Researcher: The target is a bacterial regulatory helix-turn-helix protein of the LysR family: MESQNEKYKKLRMLDIDDLILLQHLLNGGRPSTGAQILGLTPPAVSHRLRKIEDVFQIKLFDRVGSRLNLNQAGRALSEKADRALMLMSN

The starting minibinder is: MSEEERRRLQRHRELFTTAVMILLIGRRYGSEALEREARVIARELVKSEEGRRFAERFVEEFRRSGHFSDEEIEAIEEVLREELERVLA

In silico complex, binder last:
């Protein structure tokens, strides 16, 4: 009964929702809209994005005024997230 | 560190992070397509001696971070070793 999926259920930061959020930002979406898509609050989305950076020890976002924008590394990672989601839908 | 070294470190970290994310999600959801993609990226990382040294550093950083289980770390190490063997074959 213990499937491969059961072994990995406790991943704290490696979830399909992370991929969806990155894809959403890559497409120019706002964190607030991403929150609606994922059933989260906007502060929860912001916290999740910062935790992704902490877990992977990589800067993915720059602040431009009051906005949190993907930097070059963030766009590169998000392009891979987009491809991963595409592969999963097949 | 020099700007060039910082750039190479950043590129390798992007590859490593992407490979780990896709590998572990692929295994969580049973996706062979994602696992294959993770291995393509992992192979790119381990093609050079520099990439291999960075990968070893990043694995240890991930292990010490407390965000990954021993099984997850072992899965990452297994994939890197297997892809290195393919590069050297």
């Amino acid at each position: 009964m213990e499937s491969q999926n059961e072994k990995y259920k406790k991943l704290r930061m490696l979830d399909i929702d992370d991929l969806i959020l990155l894809q959403h930002l890559l497409n120019g979406g706002r964190p607030s809209t991403g929150a609606q898509i994922l059933g989260l609050t906007p502060p929860a989305v912001s916290h999740r994005l910062r935790k992704i950076e902490d877990v992977f020890q990589i800067k993915l976002f720059d602040r431009v005024g009051s906005r949190l924008n993907l930097n070059q590394a963030g766009r590169a990672l998000s392009e891979k997230a987009d491809r991963a989601l595409m592969l999963m839908s097949n | 560190m020099s700007e060039e070294e910082r750039r190479r470190l950043q590129r390798h970290r992007e590859l490593f992070t992407t490979a780990v994310m896709i590998l572990l999600i692929g295994r969580r959801y049973g996706s062979e397509a994602l696992e294959r993609e993770a291995r393509v990226i992992a192979r790119e990382l381990v093609k050079s001696e520099e990439g291999r040294r960075f990968a070893e550093r990043f694995v240890e950083e991930f292990r010490r971070s407390g965000h990954f289980s021993d099984e997850e770390i072992e899965a990452i190490e297994e994939v890197l070793r297997e892809e290195l063997e393919r590069v050297l074959a």

Modeller: All structures and binding changes here are computed predictions, not measurements.

Researcher: In the starting design, our reference, Arg28 touches target Leu11 and hydrogen-bonds to Leu14's backbone. Binder Tyr29 hydrogen-bonds to target Asp15 and meets Ile16 and Met88, while Glu71 grazes target Tyr8. Where does R28V/Y29D/E71D stand?

Modeller: Far behind the reference in predicted binding, with no reliable pose. Shortening two large interface side chains probably removes useful contacts, but no single mutation can be blamed.

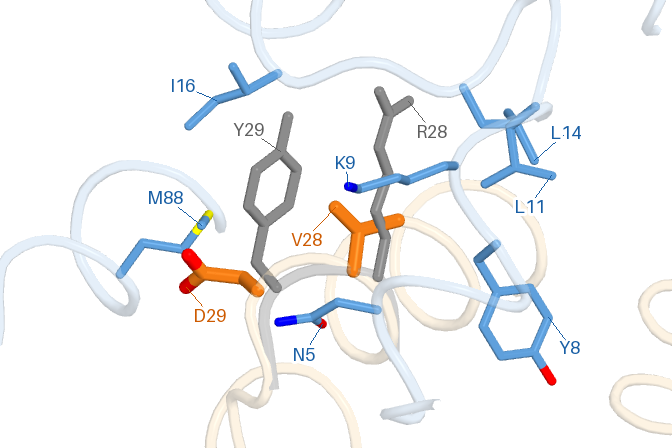
R28V and Y29D overlaid on the reference pose, with old side chains gray, new ones orange and target residues, including Leu11, Leu14 and Ile16, blue. Dashes in these pictures mark polar contacts in a single prediction; the text follows the consensus of the predictions, so the two can differ.

Researcher: Glu37, in binder helix 2, forms a salt bridge with target Arg83 and rests against Leu87. How does E37Q fare?

Modeller: It is predicted to fare far worse, and its placement is uncertain. Glutamine keeps the length but loses the charge, suggesting that attraction to Arg83 matters.

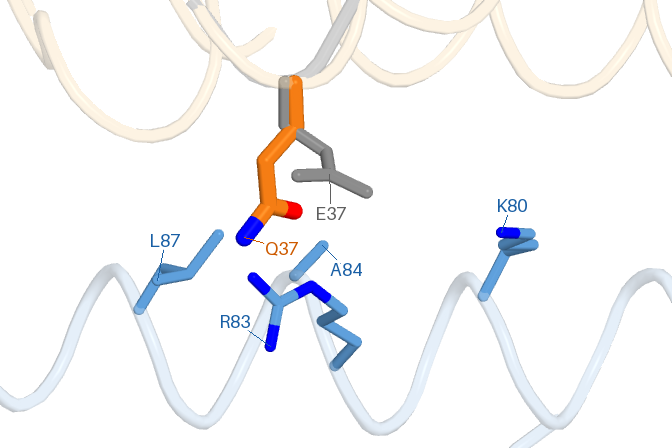
E37Q overlaid on the reference pose beside target Arg83 and Leu87.

Researcher: Binder Arg13 lies against target Ile58, loop residue Gly66 has no steady partner, and Glu71 skims target Tyr8. Should I expect R13L/G66E/E71D to change binding?

Modeller: Yes, for the worse, the prediction says. No dependable pose emerges, so contacts cannot explain the loss or separate the three mutations.

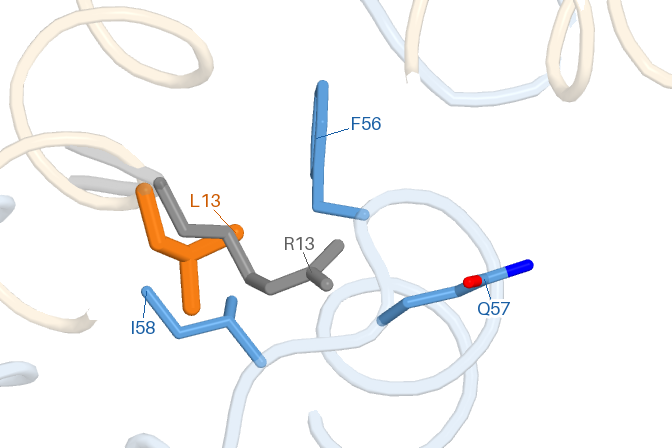
R13L overlaid on the reference pose near target Phe56, Gln57 and Ile58.

Researcher: R28H alone replaces the helix 1 arginine that meets target Leu11 and Leu14. Is complex formation favoured or disfavoured?

Modeller: Strongly disfavoured in the prediction, with no trustworthy pose. Histidine may be too short to keep the backbone hydrogen bond, which this particular reference may depend on.

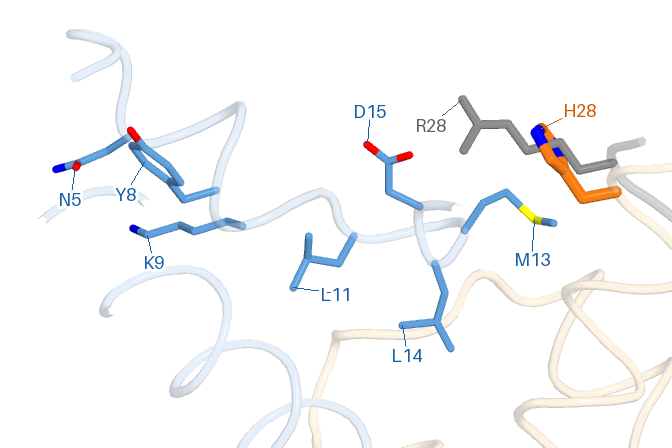
R28H with target Leu11, Leu14 and Asp15.

Researcher: Where does E37D stand, given that it shortens the side chain paired with target Arg83?

Modeller: Behind the reference in predicted binding. Its contacts are uncertain, but aspartate keeps the charge, so glutamate's reach probably matters too.

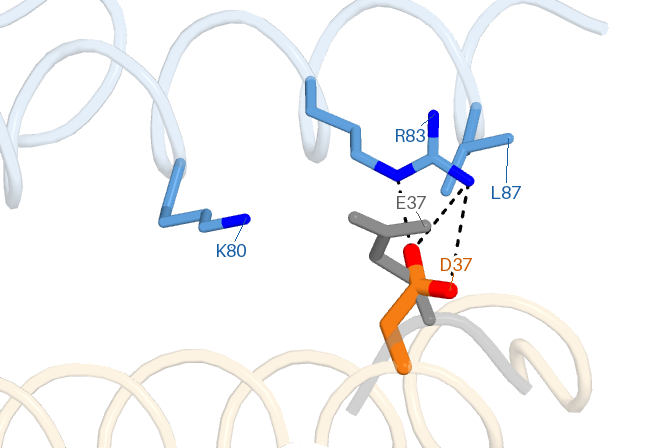
E37D with target Lys80, Arg83 and Leu87.

Researcher: R28K/E37Q/A75R changes the residues bonded to target Leu14 and Arg83, plus Ala75 in binder helix 4, which makes no lasting contact. How does it fare?

Modeller: It is predicted to fare worse, without a settled pose. Losing the salt bridge is a plausible cause, though the drop is smaller than with E37Q alone.

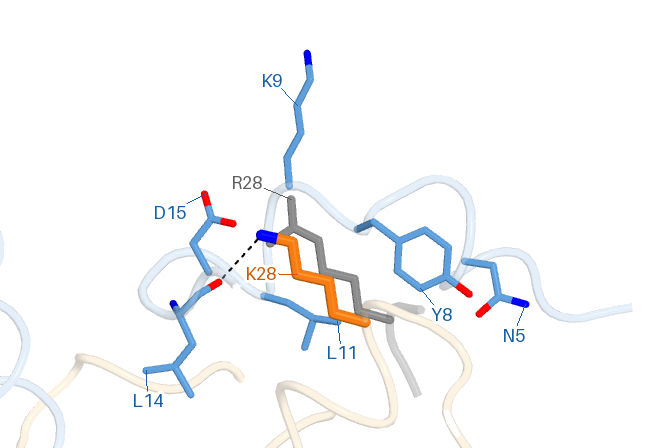
R28K with target Leu11, Leu14 and Asp15.

Researcher: Thr18, in binder helix 1, sits against target Lys80. Should I expect T18A to leave binding intact?

Modeller: Expect a large change for the better, making this mutant the reference. Alanine still touches Lys80, while binder Leu24 loses target Leu14 and binder Tyr29 loses target Met88. Those contacts don't explain the gain. Alanine may fit more easily, or stabilize the helix better than the beta-branched threonine.

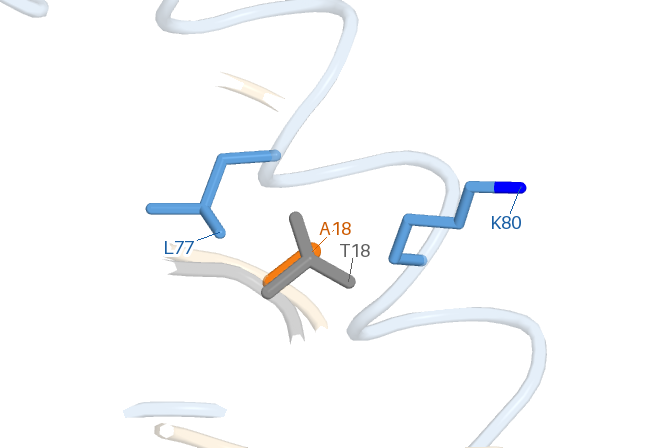
T18A with target Leu77 and Lys80.

Researcher: Binder Arg28 now hydrogen-bonds to the backbones of target Leu11 and Leu14. Does R28Q favour or disfavour complex formation?

Modeller: It is predicted to disfavour it. Glutamine only brushes target Tyr8 and Leu14, and the lost hydrogen bonds seem to matter in this background.

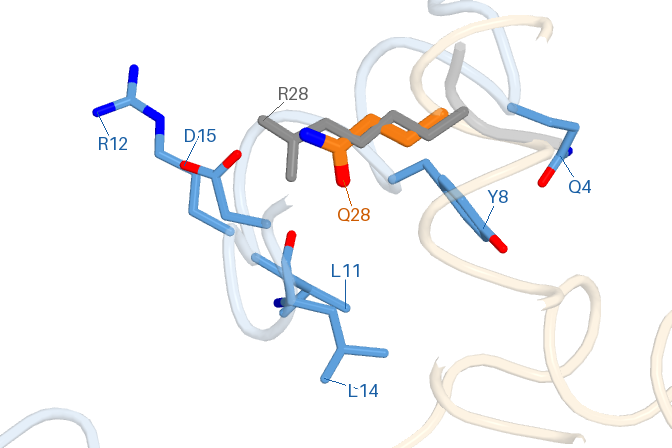
R28Q with target Tyr8, Leu11 and Leu14.

Researcher: Tyr29, in binder helix 1, leans on target Ile16. Where does Y29F stand?

Modeller: Far behind the reference in modelled binding. Phenylalanine still meets Ile16, so the contacts leave this unexplained. The missing hydroxyl may matter: it bonds to target Asp15 in the starting design, although not in this reference.

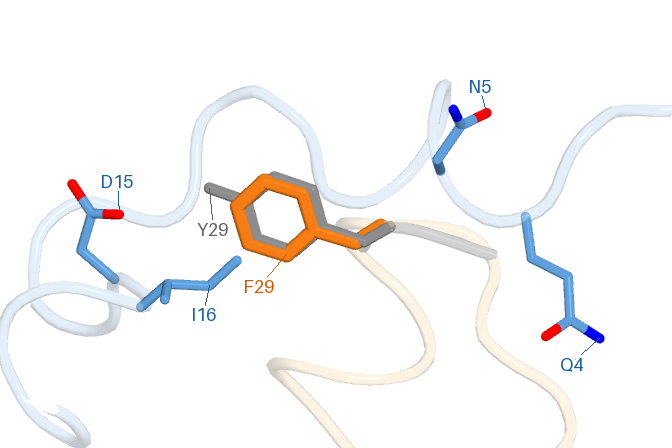
Y29F with target Asp15 and Ile16.

Researcher: How does R13H fare, replacing the helix 1 arginine that rests on target Ile58?

Modeller: It is predicted to fare far better and becomes the reference, retaining T18A. Histidine touches target Gln57 and Ile58 and hydrogen-bonds to the backbones of Phe56 and Gln57. Binder Phe58 gains those same two partners, binder Met21 trades target Leu19 for Ile52, and binder Phe68 loses target Phe56. The compact ring probably places its nitrogens at a suitable distance from the target backbone, where a helix gives way to a loop.

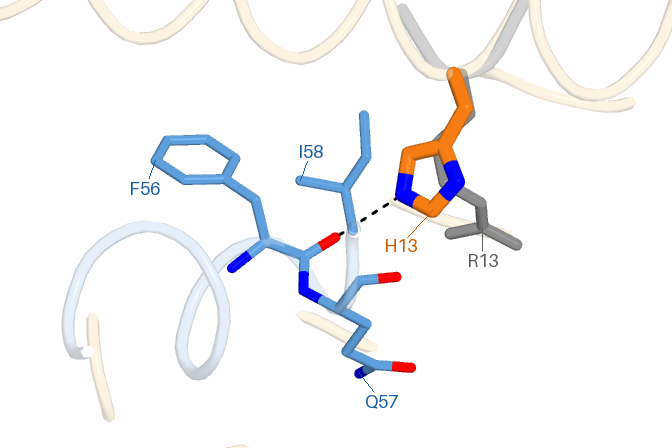
R13H with target Phe56, Gln57 and Ile58.

Researcher: Here binder Arg28 bonds to the backbones of target Leu11 and Leu14 and forms a salt bridge with Asp15. Should I expect R28F to change binding?

Modeller: Expect it to stay about intact, so the reference stands. Phenylalanine gives up those polar contacts and lies against target Arg12. That packing may compensate, or His13 may make the binder less reliant on position 28.

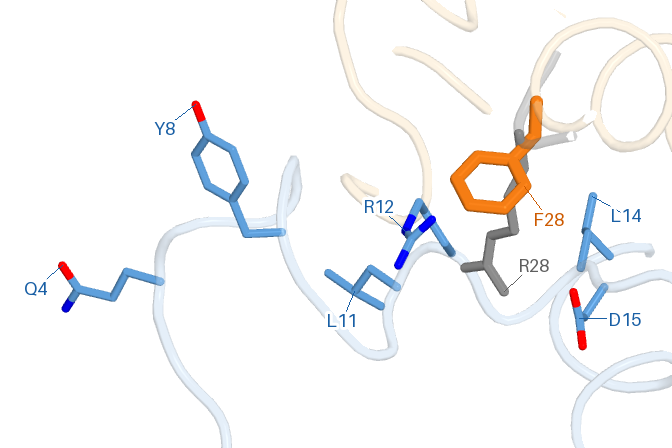
R28F with target Leu11, Arg12 and Asp15.

Researcher: Is complex formation favoured or disfavoured when R28K replaces that same partner of target Leu11, Leu14 and Asp15?

Modeller: Neither, by prediction, and arginine stays. Lysine keeps the Leu11 hydrogen bond and Asp15 salt bridge and touches target Tyr8 and Lys9, while binder Ala75 also reaches Tyr8. Another long, positive side chain can apparently do similar work.

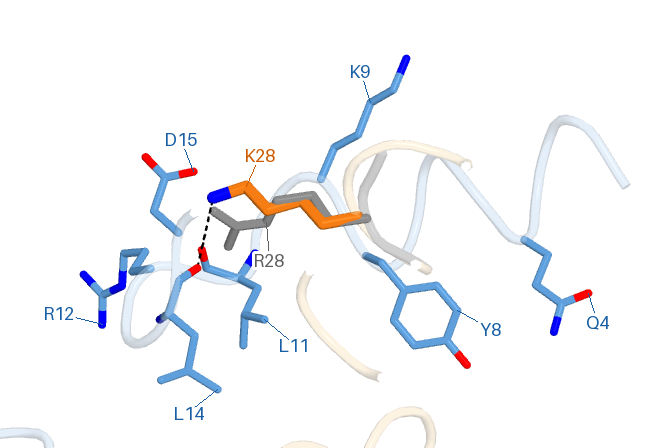
R28K with target Tyr8, Lys9, Leu11 and Asp15.

Researcher: Phe62, in binder helix 3, contacts target Phe56. Where does F62M stand?

Modeller: About level with the reference in predicted binding, and it isn't kept. Methionine has no steady target contact, but binder Phe68 now meets Phe56, perhaps making up for the lost ring.

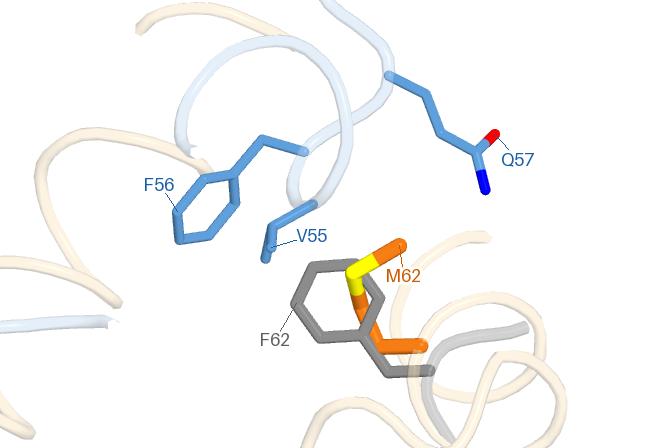
F62M with target Val55, Phe56 and Gln57.

Researcher: Binder Glu14 touches target Ala73, Arg28 bonds to target Leu11, Leu14 and Asp15, and binder Phe58 meets target Phe56 and Gln57. How does E14V/R28T/F58M fare?

Modeller: It is predicted to fare better, and all three mutations enter the reference. Val14, in helix 1, covers target Ala73, Ala76 and Leu77. Thr28 has no stable partner, and Met58, in helix 3, keeps Phe56. Binder Gln10 gains target Ala73, while binder Met21 loses Leu77. Valine plausibly suits that nonpolar patch better than charged glutamate, but no mutant isolates its contribution.

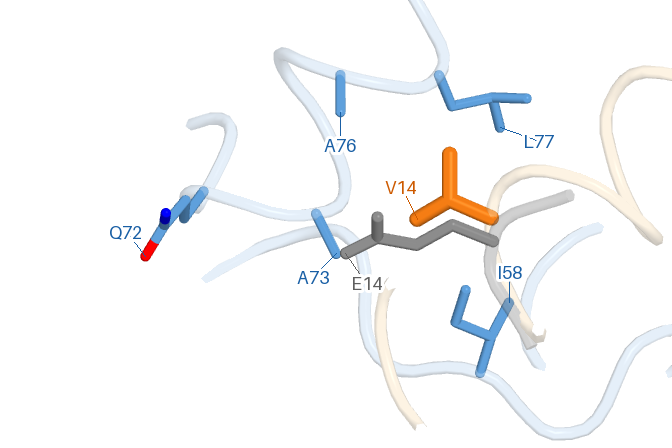
E14V with target Ala73, Ala76 and Leu77.

Researcher: Binder Glu37 still pairs with target Arg83 and touches Leu87. Should I expect E37T to leave binding intact?

Modeller: No, expect a large change for the worse, with no reliable pose. Threonine lacks both the charge and the reach that the salt bridge appears to need, consistent with E37Q and E37D.

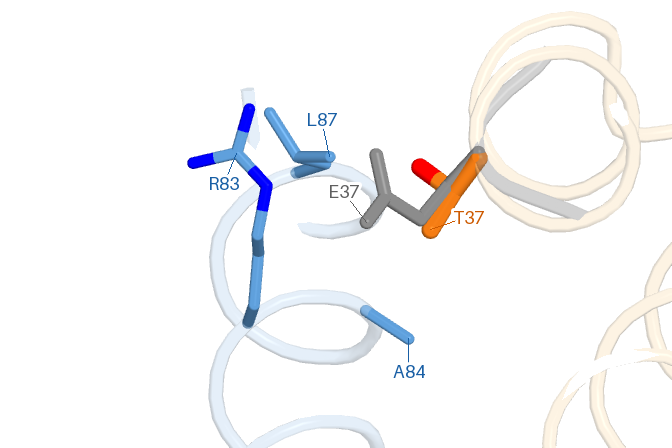
E37T overlaid on the reference pose beside target Arg83, Ala84 and Leu87.

Researcher: Arg53, in binder helix 3, has no consistent target contact. Is complex formation favoured or disfavoured by R53E?

Modeller: Neither; predicted binding is about the same, and the reference is unchanged. Glutamate also stays clear of the target, which probably explains why reversing the charge is tolerated.

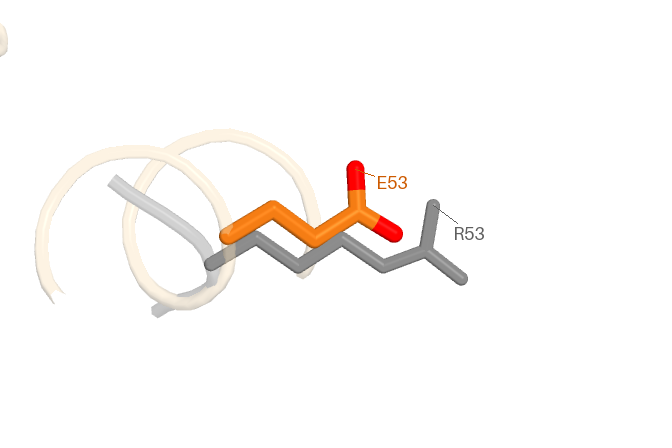
R53E, with no target residue close enough to draw.

Researcher: Which design is best overall?

Modeller: The R13H/E14V/T18A/R28T/F58M mutant, predicted to bind far better than the start, with a confidently modelled interface: MSEEERRRLQRHHVLFTAAVMILLIGRTYGSEALEREARVIARELVKSEEGRRFAERMVEEFRRSGHFSDEEIEAIEEVLREELERVLA

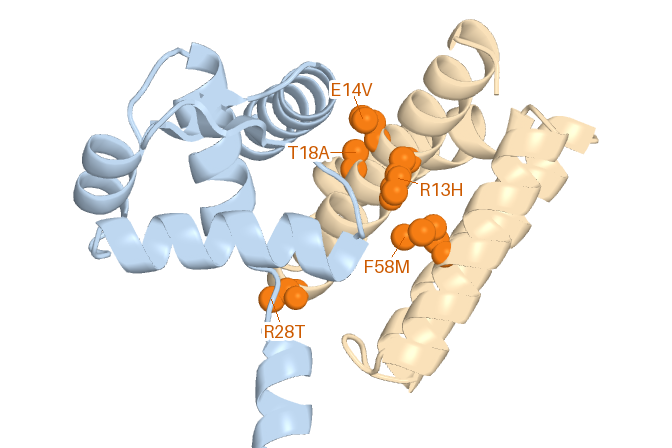
The whole final complex, with the target pale blue, the binder pale orange and side chains that differ from the start as orange spheres.

Researcher: What does this target want from a binder?

Modeller: The predictions favour a nonpolar face with a few well-placed polar groups. Binder Phe16, Thr17, Val20, Met21, Met58 and Phe62 gather around target Phe56, while binder Met21, Leu24 and Ile25 cover target Leu14.

On the binder, they favour histidine at 13 for backbone hydrogen bonds, a small alanine at 18 against target Lys80, tyrosine at 29 beside target Asp15 and Ile16, and glutamate at 37 to reach target Arg83. Valine at 14 looks suitable, though its support comes from a combined mutant.

Avoid shortening or neutralizing Glu37, or removing Tyr29's hydroxyl. Binder position 28 is sensitive in the earlier designs but accepts varied side chains in those carrying His13, and both F62M and R53E leave predicted binding about unchanged.